# Tuning an antibody interface against a sulfurtransferase-like protein

The target was thiosulfate sulfurtransferase like domain containing 1, from Gnathostomata.

Target sequence: MADTAQAIISYEELKQLLGSRNIHLFDVRSPEEVGRGKILDSVNIPVDEVEMALKMDPEAFRKKYKVEKPTQQDTNIVFHCQMGMRGAQALTTAQSLGYSRARHFSGGYKEWSDKEGK

Starting antibody Fv (each chain numbered sequentially): VH: EVQLVESGGGVVQPGGSLRLSCAASGFTFKNVLMHWVRQAPGKGLEWVSVIFVPLNITYYADSVKGRFSISRDDSKNSLYLQMNSLRTEDTALYYCAKNDFGTYVHSDYGSFRMDVWGQGTTVTVSS VL: QSVLTQPPSASGTPGQRVTISCSGSSSDMEDYKINWYQQLPGTAPKLLIYSNNKRPSGVPDRFSGSKSGTSASLAISGLQSEDEADYYCAAGGGGFTTVFGGGTKLTVL

This is the structural model for those sequences.
């Protein structure tokens, strides 16, 4: 029921948060995968970079990724990958670094593109 | 030695509930996937559920979604499967299995190996 | 969910090489890694091959696996009577989920 929603976000909620621009959405796929199609307004942080990225000071993060670094208290931090496994790893990494409210979009770009008709 | 021992099987009527247990020894619940897999009499293996232990994130086969719930108790080093609204087609031998993904998940395309299995516990759902 | 198709049976005589096929139903299956499990009569399954072609410690090298596209194969060379078992392939089904093939009953004549 809703308890797994603490760590997982639905397609419908993700779409709502993107529409309101109230989200930090990180695509943890490879750059090559992102080049073949991405969720609009997502920021690519390949899964192997996530730990380093979240340890950066905010100025370095903004310079590298061109968005503000989320704070540990932000509630709308979402990771996604192609089909969910790398997104779960990214979430594990983020939570170990104090981002306790982060979530993942478990259906990934596959679910997104299917539902968007892409 | 890594071992998994299932228990809690039995005979129930359709619509009933049953809770299976899987006691683990020789490892602790850390950086593993724990699965339930079932096998109906004379049939093949059917994957039922998994828990990604680091985050307590769960997945279910469509056939059991909404009726079954996987969980763990780290203090008892045990995995559980709560089975509700049981149907005759849930009759099977239920195995628990351990999937070792090492220290880090790098890919969405792995079929994570189930390298340790229990001997199973039998669930019979009949009126 | 993806479907993995195996022949329901296979047979051979001691010393022969036998292969068991496993084919996917979707082009997405080209990227998945395939595991193989052996189930001896009356026992739990045992991991035999993982990541298409790798053997866990303790599995003899007469068992080998391969994969091309959506099709995978388990080969058993030097067939022995104790190899009589059911064999299952498995792949990921999205996320941490798993799909099993229908199984192949191998008879050693």
């Amino acid at each position: 029921m809703a308890d797994t929603a603490q760590a997982i976000i639905s397609y419908e909620e993700l779409k709502q948060l993107l529409g309101s621009r109230n989200i930090h959405l990180f695509d943890v796929r490879s750059p090559e995968e992102v080049g073949r199609g991405k969720i609009l307004d997502s920021v690519n942080i390949p899964v192997d970079e996530v730990e380093m990225a979240l340890k950066m000071d905010p100025e370095a993060f903004r310079k590298k990724y061109k968005v503000e670094k989320p704070t540990q208290q932000d509630t709308n931090i979402v990771f996604h990958c192609q089909m969910g496994m790398r997104g779960a790893q990214a979430l594990t990494t983020a939570q170990s670094l104090g981002y306790s409210r982060a979530r993942h979009f478990s259906g990934g770009y596959k679910e997104w593109s299917d539902k968007e008709g892409k | 030695e890594v071992q998994l021992v299932e228990s809690g099987g039995g005979v129930v009527q359709p619509g009933g509930s049953l809770r299976l247990s899987c006691a683990a020894s020789g490892f602790t619940f850390k950086n593993v996937l724990m699965h339930w897999v079932r096998q109906a009499p004379g049939k093949g293996l059917e994957w039922v559920s998994v828990i990604f232990v680091p985050l307590n994130i769960t997945y279910y086969a469509d056939s059991v979604k909404g009726r079954f719930s996987i969980s763990r108790d780290d203090s008892k080093n045990s995995l559980y499967l709560q089975m509700n609204s049981l149907r005759t087609e849930d009759t099977a031998l239920y195995y628990c299995a351990k999937n070792d993904f090492g220290t880090y998940v790098h890919s969405d395309y792995g079929s994570f190996r189930m390298d340790v299995w229990g001997q199973g516990t039998t669930v019979t759902v009949s009126s | 969910q993806s479907v993995l198709t195996q022949p329901p049976s296979a047979s051979g005589t001691p010393g022969q090489r036998v292969t068991i096929s496993c084919s996917g139903s979707s082009s997405d299956m080209e990227d998945y890694k395939i595991n193989w499990y052996q189930q001896l009569p009356g026992t739990a399954p045992k991991l035999l091959i993982y990541s298409n072609n790798k053997r866990p410690s303790g599995v003899p090298d007469r068992f080998s696996g391969s994969k091309s596209g959506t099709s995978a194969s388990l080969a058993i060379s030097g067939l022995q009577s104790e190899d009589e078992a059911d064999y299952y392939c498995a792949a990921g089904g999205g996320g941490f989920t798993t799909v099993f093939g229908g199984g192949t009953k191998l008879t050693v004549l």

All structures and effects on binding described here are a model's predictions, presumably reasonable but not measured.

## Step 1

Heavy-chain p.Phe52Tyr/p.His106Arg/p.Tyr109His with light-chain p.Gly94Arg ranked worse than the starting design. Heavy-chain Tyr52 added a hydrogen bond to the target's Thr92, and light-chain Arg94 formed a salt bridge with the target's Asp114. In heavy-chain CDR-H3, however, Arg106 lost histidine's hydrogen bond to the target's Asp48, and His109 lost tyrosine's packing against the target's Met83. These losses may have outweighed the new bonds.

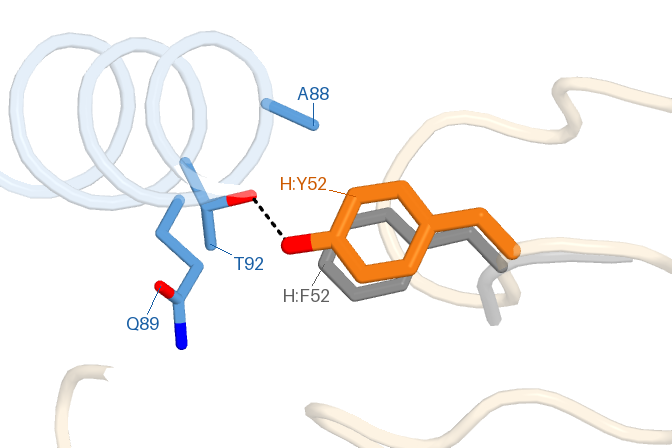
Heavy-chain p.Phe52Tyr near the target's Ala88, Gln89 and Thr92, with the old side chain gray, the new one orange and target residues blue. These views use one predicted model apiece and draw its polar contacts as dashes; the text follows the consensus of the predictions, so the two can differ.

## Step 2

Light-chain p.Asp31Arg, in CDR-L1, was predicted to weaken binding relative to the starting design. Neither side chain made steady contact with the target. Elsewhere, heavy-chain Leu55 and Tyr104 lost packing against the target's Thr92 and Gln89, respectively, but the contacts did not reveal how the charge reversal might cause this.

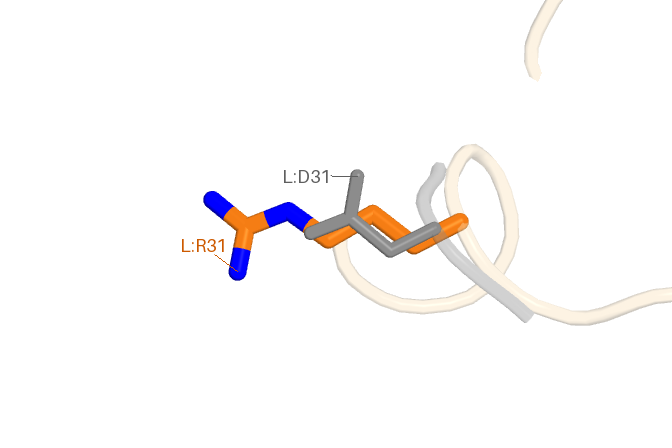
Light-chain p.Asp31Arg, with no target residue close enough to be drawn.

## Step 3

Heavy-chain p.Met34Ile/p.Pro54Arg/p.Val105Ile with light-chain p.Asp31Arg ranked better and became the best design so far. Heavy-chain Ile105, in CDR-H3, kept valine's packing against the target's Met85 and Gln89 and its backbone hydrogen bond to Gln89. Heavy-chain Arg54 lay against the target's Thr92, as proline had, while the other swapped residues made no steady contact.

The larger isoleucine may have filled its site better, but the contacts did not explain the gain. All four swaps were carried forward, including one that had been unfavorable alone.

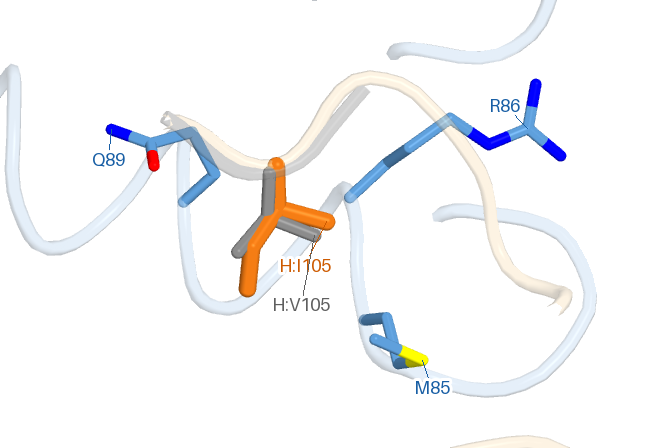
Heavy-chain p.Val105Ile beside the target's Met85, Arg86 and Gln89.

## Step 4

With light-chain p.Gly95His, the modelled interaction got stronger, and the swap was kept. This CDR-L3 glycine had only grazed the target's Met83 and Met85. Histidine packed against the target's Met83 and Gly107 and hydrogen-bonded to the Met83 backbone. Its ring, both flat and polar, probably suited a loop surface offering exposed backbone next to a nonpolar side chain.

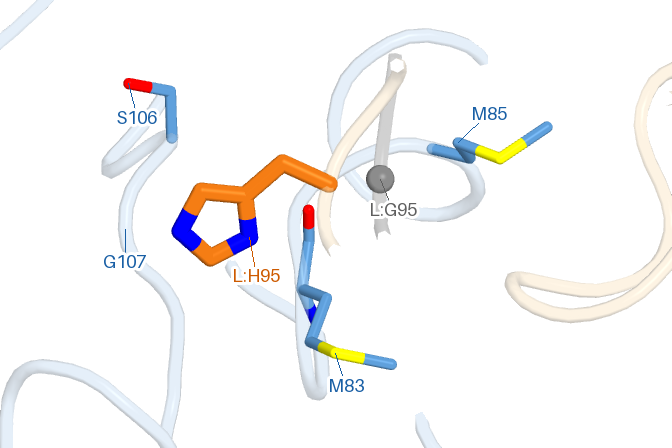
Light-chain p.Gly95His with the target's Met83, Met85, Ser106 and Gly107.

## Step 5

Heavy-chain p.Thr103Gly with light-chain p.Gly94Ile gave a predicted gain, and both joined the best design so far. Heavy-chain position 103 remained at the fringe of the target's Gln89. Light-chain Ile94 packed against the target's Met83, Gly107 and Lys110, where glycine had scarcely reached Met83. Added nonpolar packing was a plausible cause, although the swaps were not separated.

Other contacts rearranged. Light-chain His95 moved its hydrogen bond from the target's Met83 to Ser106, and heavy-chain Thr58 and Tyr59 hydrogen-bonded to the target's Gln6 and Ser106, respectively.

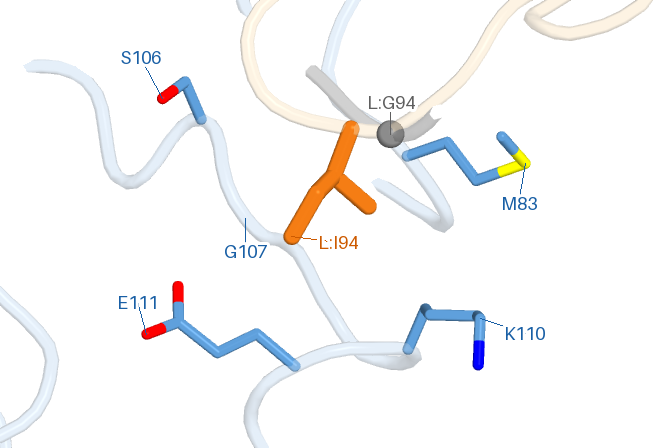
Light-chain p.Gly94Ile near the target's Met83, Gly107 and Lys110, with the old binder laid onto the new pose.

## Step 6

Heavy-chain p.Ile105Val/p.His106Ser with light-chain p.Ile94Gly/p.His95Gly ranked far worse than the best design so far. Heavy-chain Val105 preserved isoleucine's contacts, but the short Ser106 beside it made no hydrogen bond to the target's Asp48. The light-chain glycines gave up the packing around the target's Met83, Ser106, Gly107 and Lys110. Weakening both CDR3 loops together probably accounted for the large drop.

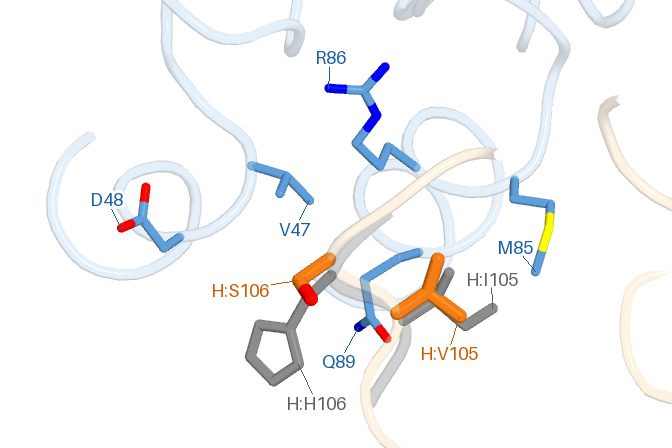
Heavy-chain p.Ile105Val/p.His106Ser with the target's Val47, Asp48, Met85, Arg86 and Gln89.

## Step 7

Heavy-chain p.His106Lys/p.Ser111Ala was computed to be strongly unfavorable. Lysine replaced histidine's hydrogen bond to the target's Asp48 with a salt bridge, while heavy-chain position 111 had no steady contact before or after. Heavy-chain Tyr104 lost its hydrogen bond to the target's Val47 backbone, and both it and heavy-chain Ile105 stopped packing against the target's Gln89. Pairing opposite charges apparently could not make up for a poorer fit of CDR-H3.

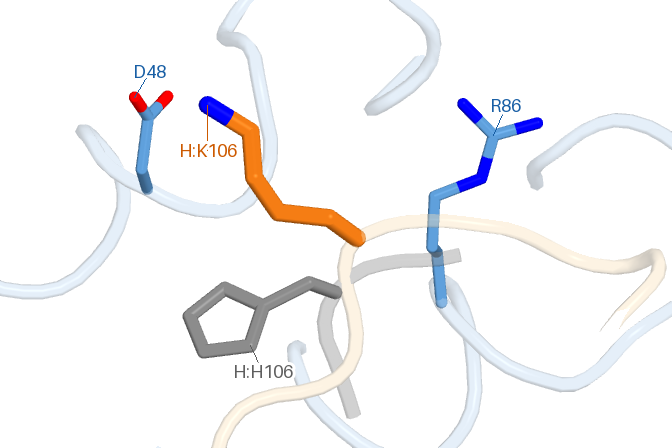
Heavy-chain p.His106Lys near the target's Asp48 and Arg86.

## Step 8

A large predicted loss followed heavy-chain p.Ile105Phe/p.Ser107Leu with light-chain p.Asp28Gly/p.Ile94Asn. The model could not place this variant reliably, so its contacts were unknown. The swaps added bulk where the heavy chain had met the target's Met85 and Arg86, removed light-chain Asp28's salt bridge to the target's Lys110, and put a polar residue where light-chain Ile94 had packed. Any of these could have contributed.

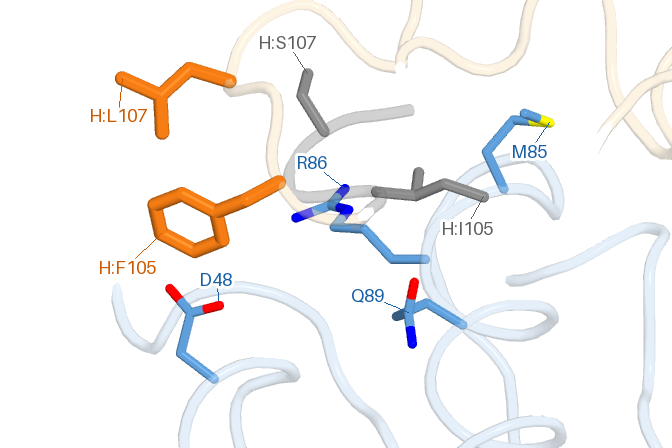
Heavy-chain p.Ile105Phe/p.Ser107Leu near the target's Asp48, Met85, Arg86 and Gln89, with the variant laid onto the earlier design's pose.

## Step 9

Heavy-chain p.His106Lys alone ranked far worse. This time lysine made no bond to the target's Asp48 and only brushed the target's Arg86. The swap was thus sufficient for a large loss without the alanine of step 7. Since lysine fared badly with or without a salt bridge, the site probably favored histidine's compact shape and hydrogen-bond geometry over a flexible positive charge.

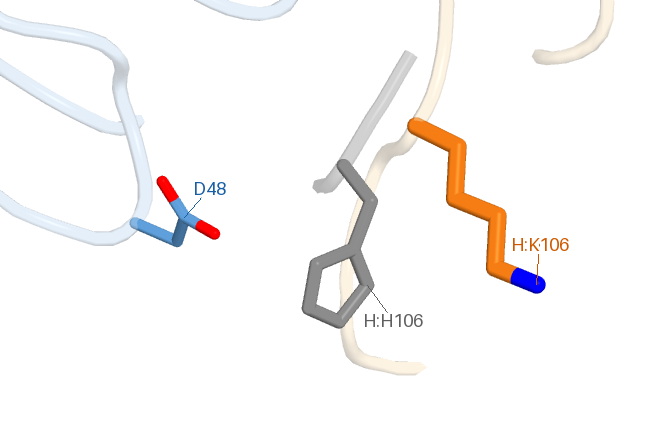
Heavy-chain p.His106Lys and the target's Asp48.

## Step 10

The modelled interaction got much weaker with heavy-chain p.Phe52Tyr/p.Tyr104Leu. In CDR-H2, Tyr52 packed against the target's Ala88 just as phenylalanine had. In CDR-H3, Leu104 packed against the target's Asp48 and Gln89 but had no hydroxyl to maintain tyrosine's hydrogen bond to the Val47 backbone. Heavy-chain His106 also lost its bond to the target's Asp48, suggesting that Tyr104 had helped position the loop.

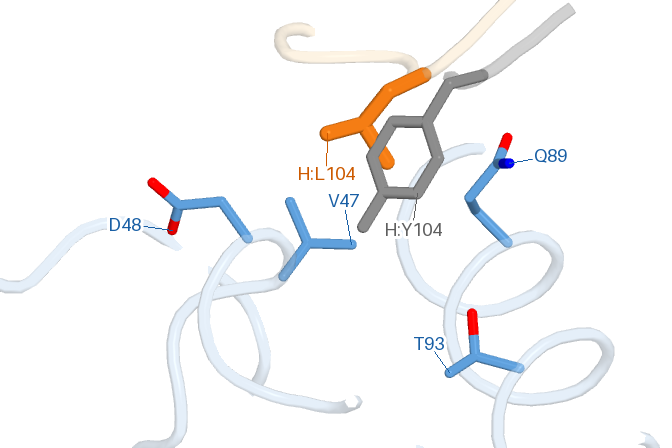
Heavy-chain p.Tyr104Leu with the target's Val47, Asp48, Gln89 and Thr93.

## Step 11

Heavy-chain p.Phe101Pro/p.Ile105Phe/p.Asp108Thr with light-chain p.Gly92Ser was predicted to weaken binding greatly. No dependable pose emerged. Previously, heavy-chain Asp108 had hydrogen-bonded to the backbone of the target's Gln82, Met83, Met85 and Arg86 and formed a salt bridge with Arg86. A run of backbone amides suits a carboxylate, which neutral threonine would mimic poorly.

Other causes remained possible. Heavy-chain Phe101 had packed against the target's Met85, light-chain Gly92 had lain near the target's Met83, and heavy-chain Phe105 had also featured in the unplaced variant of step 8.

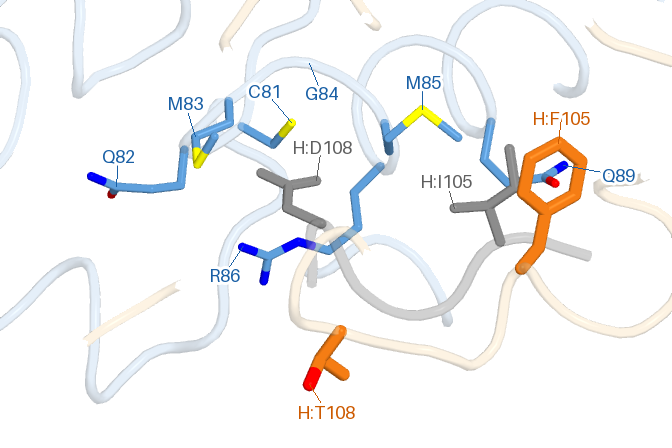
Heavy-chain p.Ile105Phe/p.Asp108Thr near the target's Cys81 to Arg86 and Gln89, with the variant laid onto the earlier design's pose.

## Step 12

Heavy-chain p.Thr58Ile/p.Tyr104Asn/p.Phe112Leu with light-chain p.Ile94Gly ranked worse. Heavy-chain Leu112 still packed against the target's Met85, but Ile58 lost threonine's hydrogen bonds to the target's Gln6, and Asn104 lost tyrosine's bond to the target's Val47. Light-chain Gly94 surrendered isoleucine's packing. The antibody shifted on the target, and the contacts it gained around Arg86, Ala88 and Gln89 apparently did not compensate.

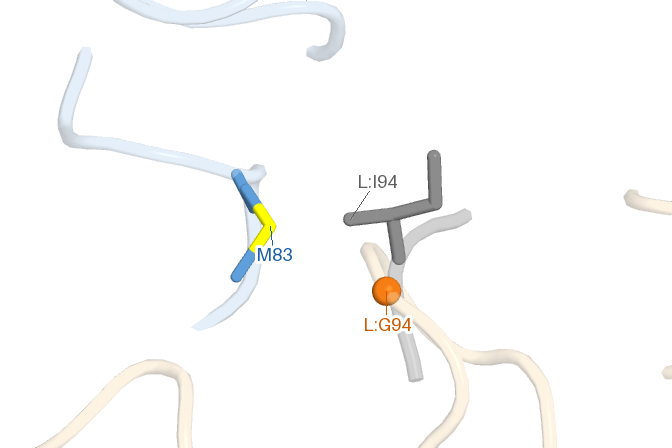
Light-chain p.Ile94Gly and the target's Met83, with the old binder laid onto the new pose.

## Step 13

Heavy-chain p.Tyr104Asn/p.His106Lys produced a large predicted loss. Asparagine made no steady target contact, and lysine only skimmed the target's Arg86, so the hydrogen bonds to the target's Val47 and Asp48 both disappeared. Asparagine was probably too short to stand in for tyrosine, though the lysine swap alone had already caused a large loss.

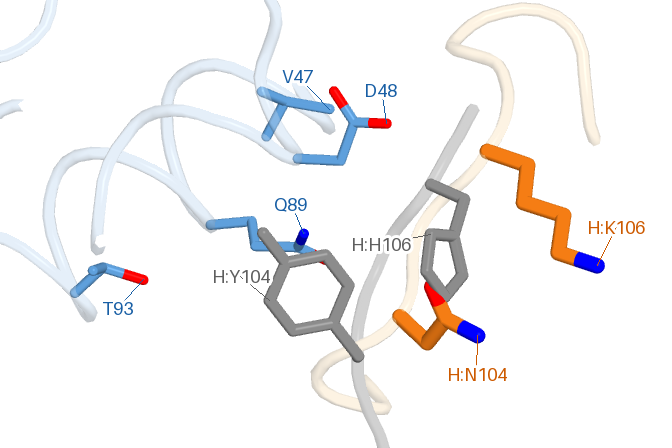
Heavy-chain p.Tyr104Asn/p.His106Lys with the target's Val47, Asp48, Gln89 and Thr93.

## Step 14

Heavy-chain p.Gly102Leu with light-chain p.Gly92Pro was computed to be highly unfavorable. Light-chain Pro92 packed against the target's Met83, which glycine had only grazed, and heavy-chain position 102 remained without steady contact. Yet heavy-chain Tyr104 lost its hold on the target's Val47 and Gln89, and heavy-chain Ile105 came away from the target's Met85. Glycine permits backbone angles that other residues resist, so either swap may have distorted its loop.

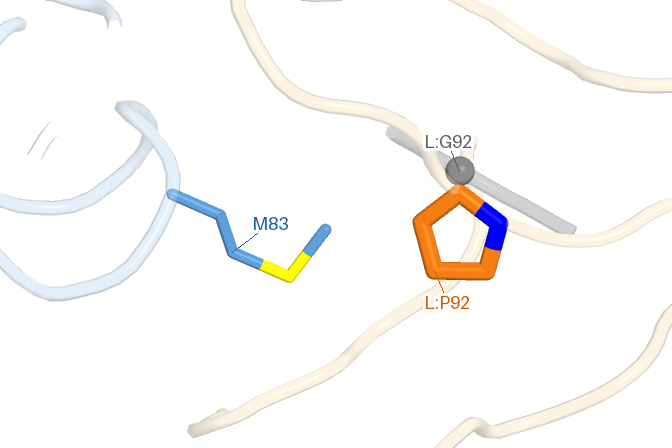
Light-chain p.Gly92Pro beside the target's Met83.

## The resulting design

The design from step 5 was the best overall, ranking far better than the start with a confidently predicted interface. It carried heavy-chain p.Met34Ile/p.Pro54Arg/p.Thr103Gly/p.Val105Ile and light-chain p.Asp31Arg/p.Gly94Ile/p.Gly95His.

Final sequence: VH: EVQLVESGGGVVQPGGSLRLSCAASGFTFKNVLIHWVRQAPGKGLEWVSVIFVRLNITYYADSVKGRFSISRDDSKNSLYLQMNSLRTEDTALYYCAKNDFGGYIHSDYGSFRMDVWGQGTTVTVSS VL: QSVLTQPPSASGTPGQRVTISCSGSSSDMERYKINWYQQLPGTAPKLLIYSNNKRPSGVPDRFSGSKSGTSASLAISGLQSEDEADYYCAAGGIHFTTVFGGGTKLTVL

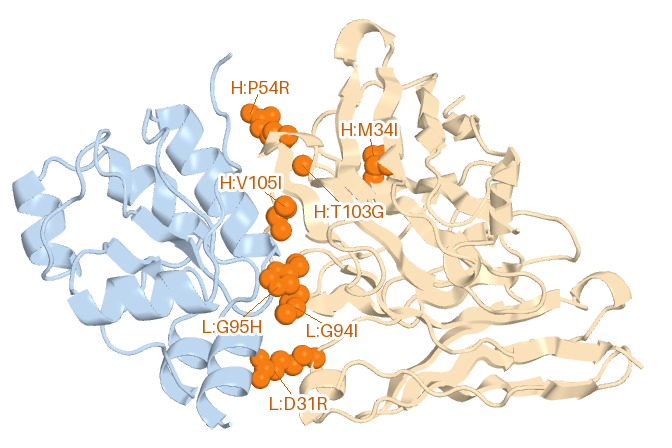
The final complex, with the target pale blue, the binder pale orange and side chains that differ from the start as orange spheres.

## What this target wants from a binder

The predictions favored a heavy-chain CDR-H3 fitted closely to the target: Asp108 in the loop from Cys81 to Arg86, His106 at Asp48, Tyr104 reaching the Val47 backbone, and a medium-sized branched residue such as Ile105 against Met85 and Gln89. Among these, only His106 was tested by a single swap. Nonpolar heavy-chain Phe52 and Leu55 covered the target's Ala88, while polar Thr58 bonded to its Gln6.

On the light chain, the predictions favored nonpolar Ile94 and hydrogen-bonding His95 over glycines, filling the target's surface around Met83, Ser106 and Gly107, with acidic Asp28 opposite the target's Lys110. Light-chain Arg31 lay near the target's like-charged Arg36 and had no demonstrated benefit of its own.

The clearest swap to avoid was lysine at heavy-chain 106. On evidence from combined swaps, the predictions also disfavored arginine or serine there, smaller residues at heavy-chain 104, phenylalanine at heavy-chain 105, and replacing heavy-chain Asp108, heavy-chain Gly102 or light-chain Gly92. Variants that gained a salt bridge while losing established contacts ranked worse.